Side-chain preferences of a minibinder against an anticodon binding domain

The target is an anticodon binding domain-containing protein from Fibrobacteraceae, and the sequence used here may represent one domain of it. Its site spans helices, strands and adjoining loops, with a hydrophobic centre bordered by both basic and acidic side chains.

Target sequence: MGDFPLWLAPVQARVLPISEKFVDYAHKVERELVNAGVRVEVDESNEKLGYKIRQCELQRVPYKIIVGEKEQAEGVIAVNKRKEGDKGQMTVADFLKMTEEDRKVIR

Starting binder, a helical protein of 64 residues: QSMSEEELEKMKKLVKKYYLKFKKKGYSDEHAIARALFFLSDVAEYTDEEADEMEEFLKEVAKQ

Initially, the binder's second helix lies against target Leu16, Leu49, Ile53 and Ile66, while acidic residues on its third helix pair with target Lys48 and Arg54. All structures and binding outcomes here are predictions from a modelled interface, not measurements. Each step edits the parent sequence, meaning the best design so far, and its edits are kept only if they improve on that parent.

The first step puts lysine in place of Tyr27 and threonine in place of Asp48. The tyrosine, in a binder loop, rests on target Lys70 and hydrogen-bonds to Gln89; the aspartate, in the third helix, forms a salt bridge with target Arg54. The modelled interface deteriorates sharply, and no reliable binding arrangement emerges. Losing either the ring or the charge pair could be responsible.

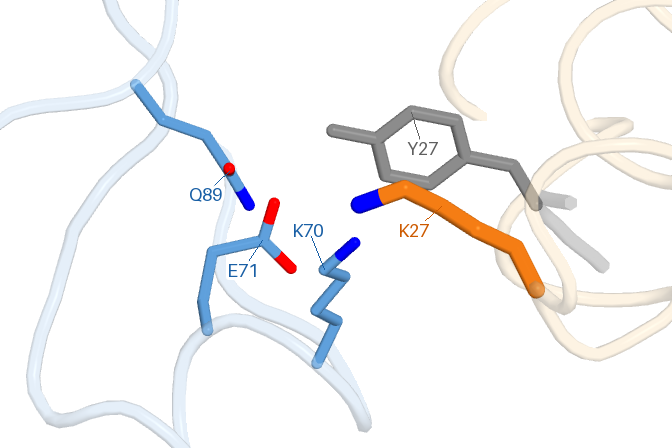
Lysine in place of Tyr27 near target Lys70, Glu71 and Gln89, with the old side chain gray, the new one orange and target residues blue. In every panel, a dashed line is a polar contact in that particular model; the text follows the consensus of the predictions, so the two can differ.

Next come serine in place of Lys25, in the first helix, and tyrosine in place of Ser41, in the second. The lysine only grazes target Lys70, as the original serine does target Ile53, Glu57 and Lys83. Here the modelled interface deteriorates, leaving the binder's placement uncertain. Tyrosine may be too bulky at position 41, although its effect is not isolated.

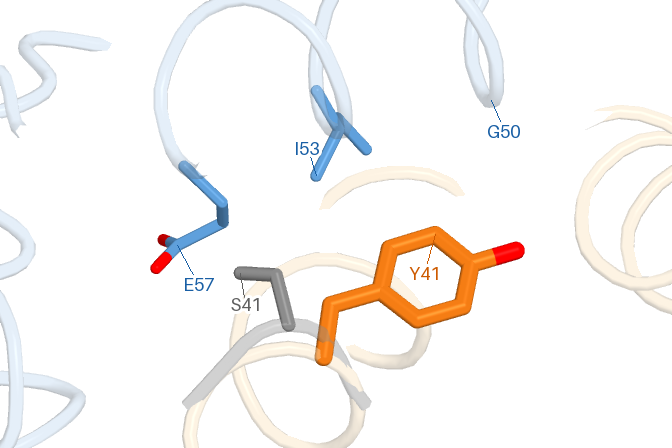
Tyrosine in place of Ser41, with target Gly50, Ile53 and Glu57.

Within the second helix, the third step tries glutamine in place of His31 and tryptophan in place of Phe38. Both original residues touch target Ile66, and the phenylalanine also meets target Leu16, Ile53, Lys64 and Asn80. A large deterioration of the modelled interface follows. The new contacts cannot be trusted, but such a closely surrounded position may lack room for tryptophan.

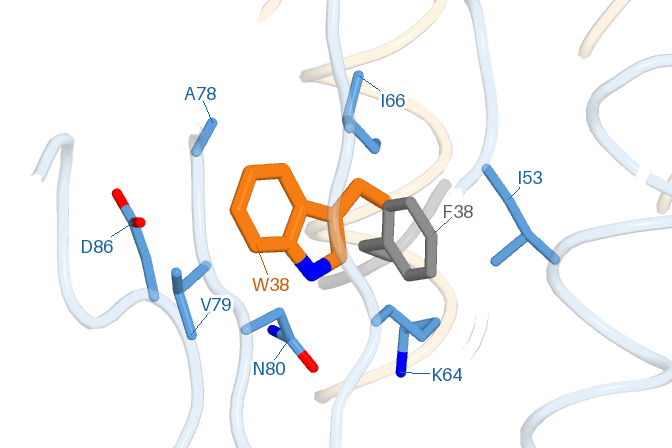
Tryptophan in place of Phe38, among target Ile53, Lys64, Ile66 and Asn80.

The fourth step places methionine at Arg35, a second-helix residue that lies against target Ile66 and forms a salt bridge with Asp86. The modelled interface deteriorates greatly, with no dependable bound arrangement. Methionine cannot make the salt bridge, and in this sequence apparently nothing compensates.

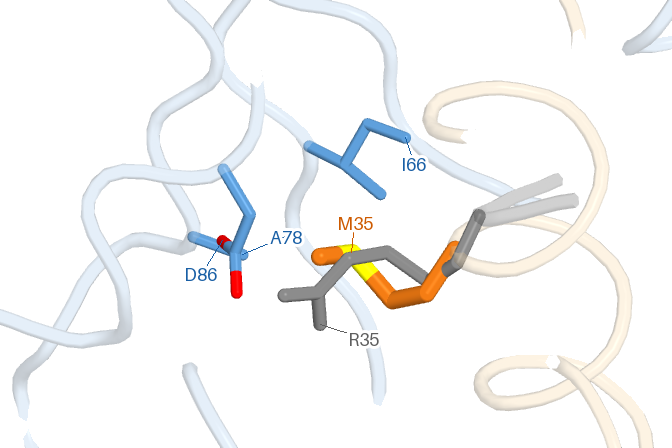
Methionine in place of Arg35, with target Ile66, Ala78 and Asp86.

The fifth step combines glutamate in place of His31 with methionine in place of Arg35, changing both residues' contacts with target Ile66 and the arginine's pairing with Asp86. The modelled interface improves greatly, and this becomes the parent sequence. Both new side chains touch target Ile66, and Met35 also reaches target Ala78. Binder Lys25 now pairs with target Asp86, and binder Tyr27 leaves target Lys70 and Gln89 to hydrogen-bond to that same aspartate.

Comparison with the fourth step shows that Glu31 makes the difference when Met35 is present. Its own contacts do not explain why, particularly as it lies near negatively charged target Glu71. The rearrangement around target Asp86 may outweigh both this repulsion and a lost salt bridge between binder Asp42 and target Lys64.

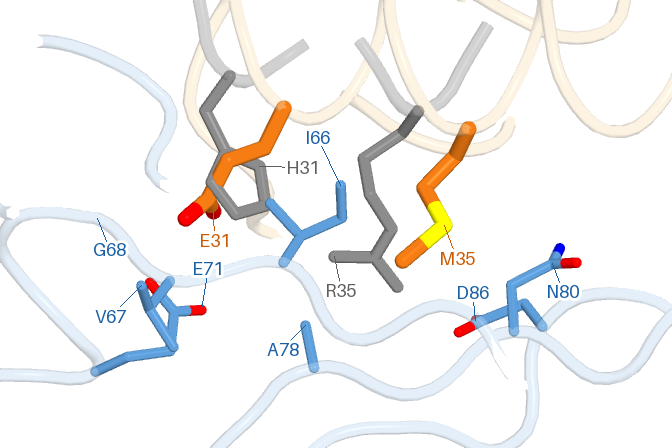
Glutamate in place of His31 and methionine in place of Arg35, with target Ile66, Glu71, Ala78 and Asp86.

Phenylalanine in place of Lys25 is then tried with aspartate in place of Glu31. The lysine pairs with target Asp86, while the glutamate rests on target Ile66 near Glu71. The modelled interface deteriorates severely, and the binder cannot be placed reliably. Phenylalanine forfeits the charge pair, and aspartate may be too short to reach the isoleucine.

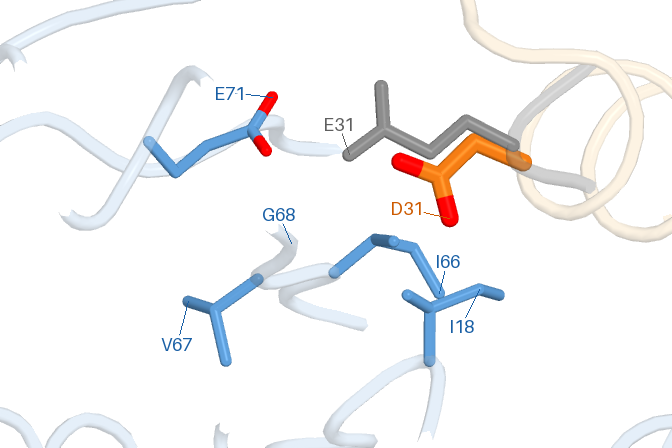
Aspartate in place of Glu31, overlaid on the parent's pose, with target Ile66, Gly68 and Glu71.

The seventh step puts tyrosine in place of Phe22, whose ring extends from the first helix to target Asp86. With this edit the modelled interface deteriorates. Tyr22 hydrogen-bonds to the aspartate, but binder Lys25 and Tyr27 lose their hold on it, and Tyr27 turns to target Lys70, Glu71 and Gln89. In this parent, the new bond seems to displace more useful interactions.

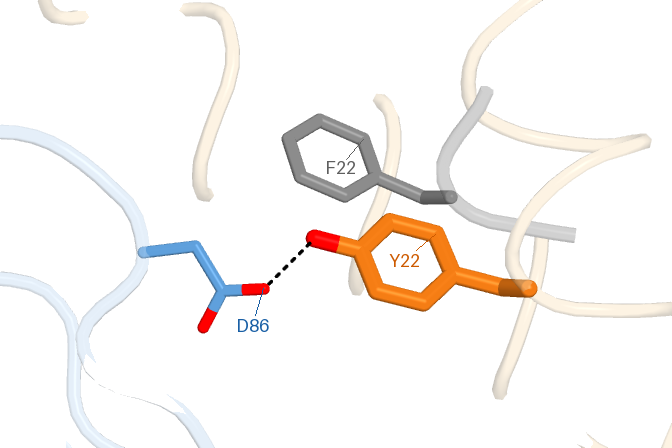
Tyrosine in place of Phe22, beside target Asp86.

The following step introduces arginine in place of Leu37 and glutamate in place of Tyr46. The second-helix leucine sits against target Ile53; the loop tyrosine lies along target Arg54 and hydrogen-bonds to it through its own backbone. The modelled interface deteriorates markedly, yielding no credible complex. Charged side chains probably substitute poorly for this packing, even with an acid offered to the target's arginine.

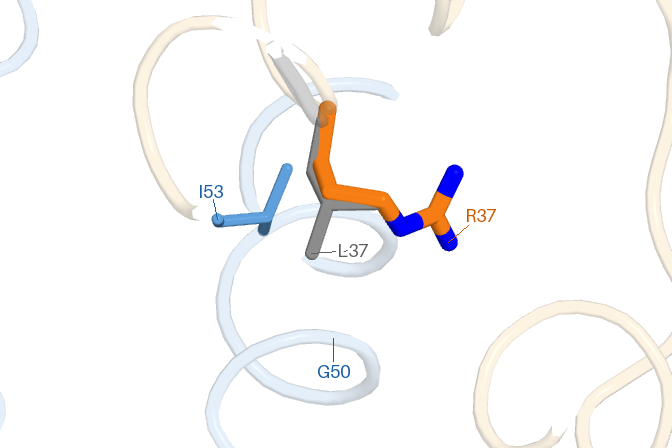
Arginine in place of Leu37, overlaid on the parent's pose, with target Gly50 and Ile53.

Glutamate in place of Asp48 lengthens a side chain that touches target Tyr51 and pairs with Arg54. The modelled interface deteriorates. Glu48 contacts target Gly50 and Tyr51 but makes no salt bridge, and the binder shifts, separating its Tyr27 from target Asp86 and its Met35 from target Ala78. Since the charge is unchanged, side-chain length appears to matter here.

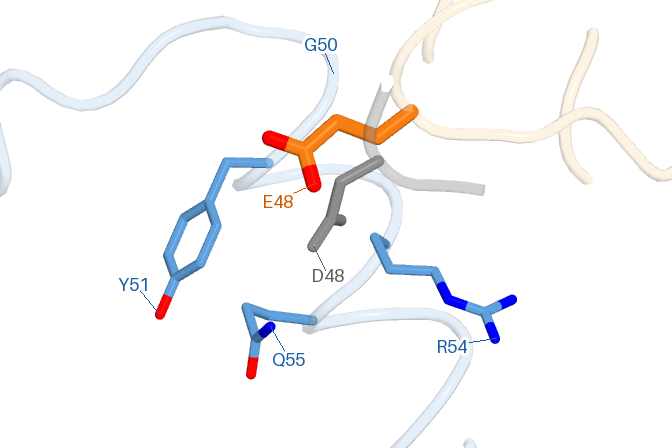
Glutamate in place of Asp48, with target Gly50, Tyr51 and Arg54.

The tenth step tests asparagine in place of Asp42. This second-helix aspartate lies near target Glu57 and rests against target Lys83, making hydrogen bonds that involve the backbone. The result is a steep deterioration of the modelled interface, with no trustworthy geometry. Removing a charge beside another acid might have been expected to help, so the parent's contacts offer no clear explanation.

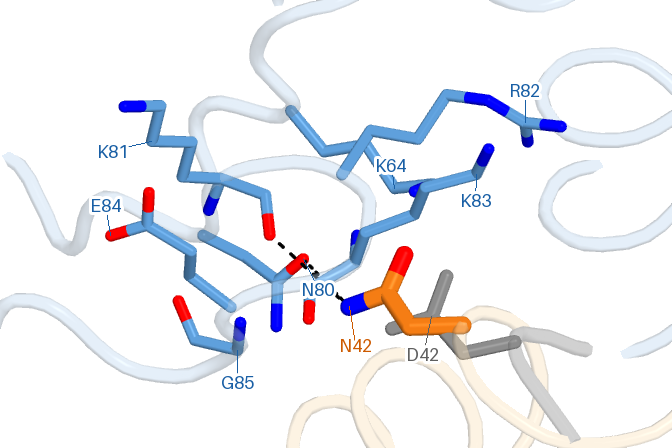
Asparagine in place of Asp42, with target Lys64, Asn80, Arg82 and Lys83.

Methionine in place of Phe38 is next paired with tyrosine in place of Asp42. The phenylalanine nestles among target Leu16, Ile53, Cys56, Lys64, Ile66 and Asn80, and the aspartate holds target Lys83. The modelled interface deteriorates heavily, and the new contacts remain uncertain. Flexible methionine may fill the hollow less well than a ring, or tyrosine may disturb contact with the target loop.

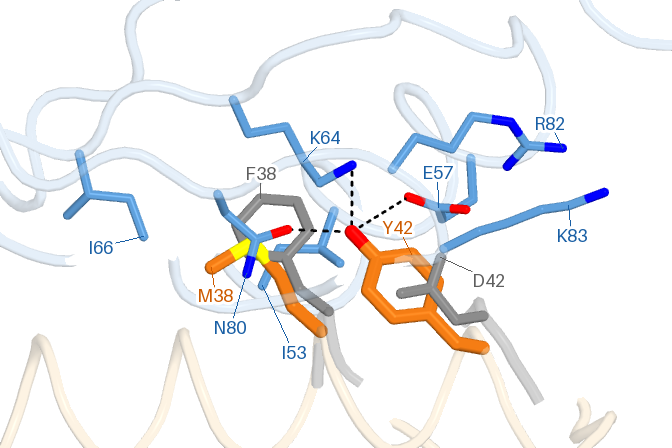
Methionine in place of Phe38 and tyrosine in place of Asp42, with target Ile53, Glu57, Ile66 and Lys83.

On the third helix, the twelfth step puts asparagine in place of Asp52 and histidine in place of Glu55. The aspartate pairs with target Lys48; the glutamate touches target Leu49 and hydrogen-bonds to the backbone there and at Gly50. The modelled interface deteriorates substantially. Asn52 merely brushes target Lys48 and Tyr51, while His55 still touches target Leu49 without the hydrogen bonds. The loss of these polar anchors is the likely cost.

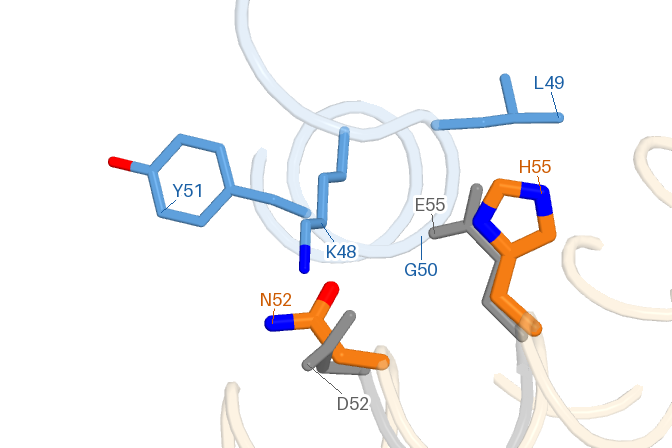
Asparagine in place of Asp52 and histidine in place of Glu55, with target Lys48, Leu49, Gly50 and Tyr51.

The next edits are leucine in place of Glu30, which touches target Ile18 from the second helix, and glutamine in place of Glu50, a third-helix residue with no lasting target contact. The modelled interface improves, and both enter the parent sequence. Leu30 lies against target Ile18, Gln50 still has no steady partner, and binder Met35 gains contact with target Asn80. Leucine plausibly suits a hydrophobic neighbour better than glutamate does, although either edit could contribute.

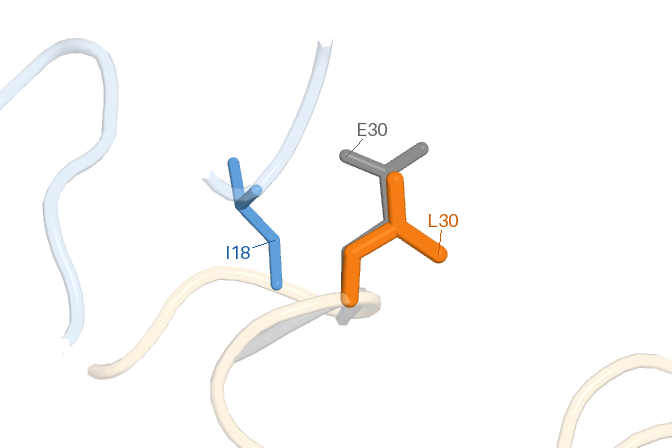
Leucine in place of Glu30, beside target Ile18.

The fourteenth step tries glutamine in place of Ala34 and phenylalanine in place of Tyr46. The second-helix alanine meets target Leu49, and the tyrosine lies along target Arg54. The modelled interface deteriorates sharply, without a convincing bound structure. Glutamine may crowd a space suited to a methyl group, but loss of the tyrosine hydroxyl could also matter.

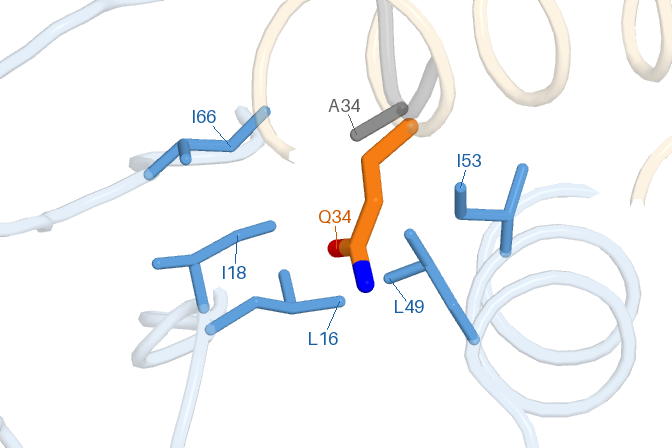
Glutamine in place of Ala34, overlaid on the parent's pose, with target Leu16, Ile18, Leu49 and Ile53.

Tryptophan is then tried in place of both Glu31 and Asp48. In this parent the glutamate touches target Ile66 and hydrogen-bonds to the backbone of Gly68, while the aspartate engages target Tyr51 and Arg54. A major deterioration of the modelled interface results, and the binder's position is unresolved. The large rings probably fit poorly, and neither can reproduce a carboxylate's interactions.

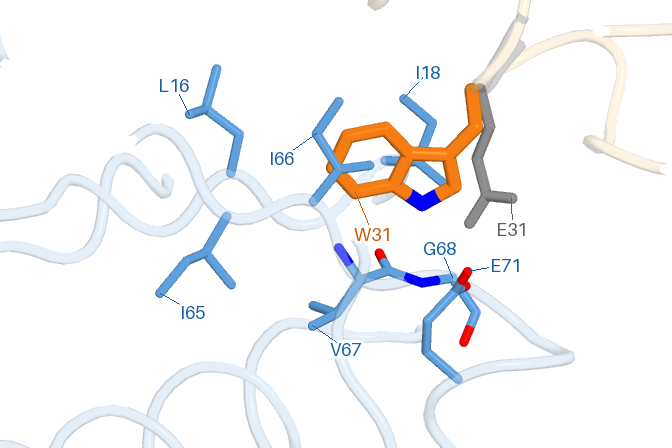
Tryptophan in place of Glu31, overlaid on the parent's pose, with target Ile66, Gly68 and Glu71.

The sixteenth step puts tyrosine in place of Phe22, which still rests on target Asp86, in a parent now carrying Leu30 and Gln50. The modelled interface improves, and the edit is kept. Tyr22 lies against the aspartate without the hydrogen bond seen in the seventh step, and binder Lys25 and Tyr27 retain their contacts. This may explain why the earlier penalty disappears, though the contacts do not account for the gain itself.

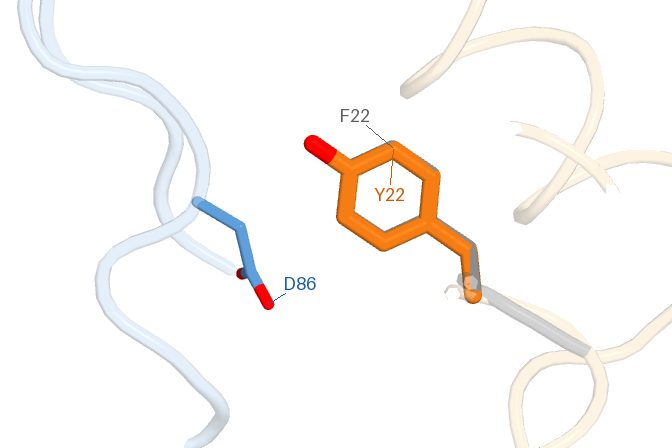
Tyrosine in place of Phe22, with target Asp86.

Threonine in place of Leu37 comes next, together with phenylalanine in place of Tyr46. The original residues contact target Ile53 and Arg54, respectively. The modelled interface deteriorates greatly, giving no reliable placement. Smaller, more polar threonine may cover the isoleucine poorly; the phenylalanine, again accompanied by another edit, cannot be judged separately.

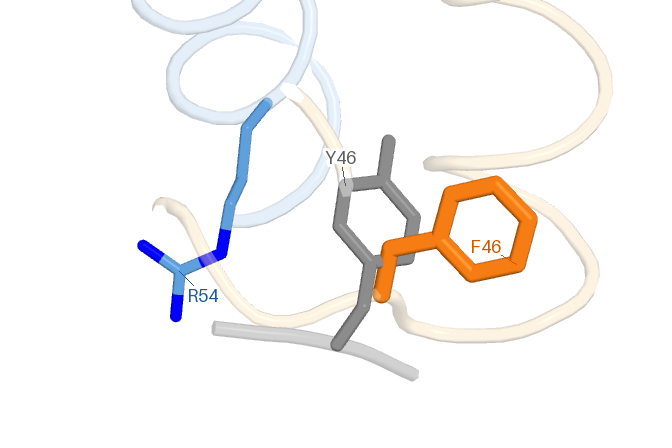
Phenylalanine in place of Tyr46, overlaid on the parent's pose, beside target Arg54.

The eighteenth step introduces lysine in place of Tyr46, which lies along target Arg54, and asparagine in place of Asp52, which pairs with target Lys48. The modelled interface deteriorates severely, and no new contacts can be assigned with confidence. Both edits make the binder more positive opposite basic target residues, a likely mismatch.

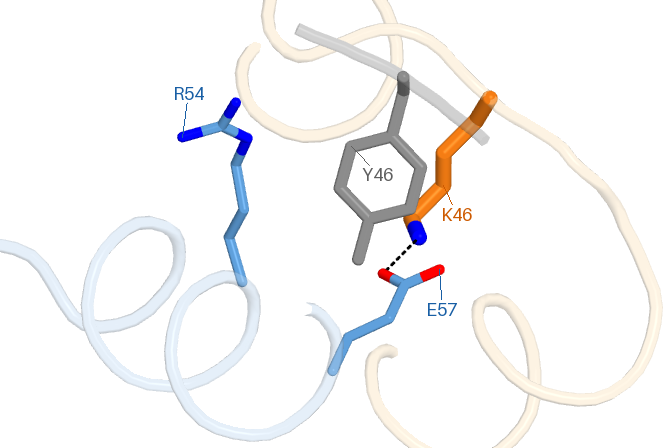
Lysine in place of Tyr46, with target Arg54 and Glu57.

The best design is therefore that of the sixteenth step, which differs from the start by Tyr22, Leu30, Glu31, Met35 and Gln50. Its modelled interface is greatly improved over the starting one and is predicted with confidence.

Final sequence: QSMSEEELEKMKKLVKKYYLKYKKKGYSDLEAIAMALFFLSDVAEYTDEQADEMEEFLKEVAKQ

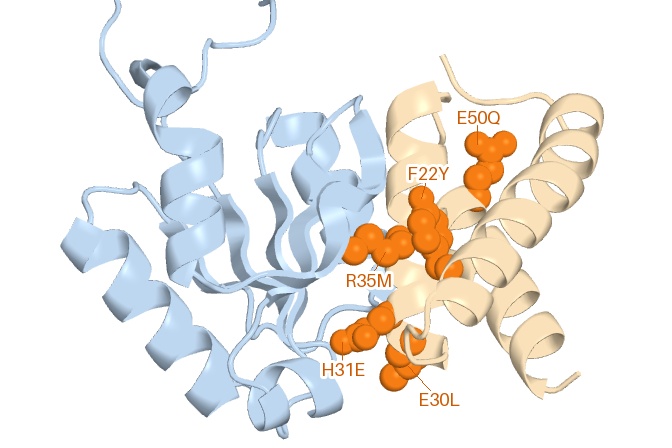
The whole final complex, with the target pale blue, the binder pale orange and side chains that differ from the start as orange spheres.

Against this target, the predictions favor a second helix with a closely fitted hydrophobic face. Binder Phe38 occupies the hollow around target Leu16, Ile53 and Ile66. Beside it, binder Leu30, Ala34 and Leu37 meet target Ile18, Leu49 and Ile53, respectively. Binder Met35 covers target Ile66 and Ala78, but is favored with Glu31 and disfavored with the original histidine. Variants adding bulk at binder positions 34 or 38, or polarity at 37, fare poorly, although each carries a second edit.

Around this centre, the predictions favor specific polar partners. Binder Asp48 and Asp52 pair with target Arg54 and Lys48, binder Glu55 meets the backbone of target Gly50, and binder Tyr46 lies along the arginine. Single edits give the clearest support for aspartate at binder position 48, over the longer glutamate, and at position 42, beside target Lys83, over the neutral asparagine. Target Asp86 is best served by binder Lys25 and Tyr27 together with an aromatic ring at position 22, where tyrosine is preferred only in the sequence carrying Leu30 and Gln50. The changes to avoid, according to the predictions, are those that crowd the hydrophobic centre, remove the acids facing the basic rim, or gain one hydrogen bond at the expense of neighbouring contacts.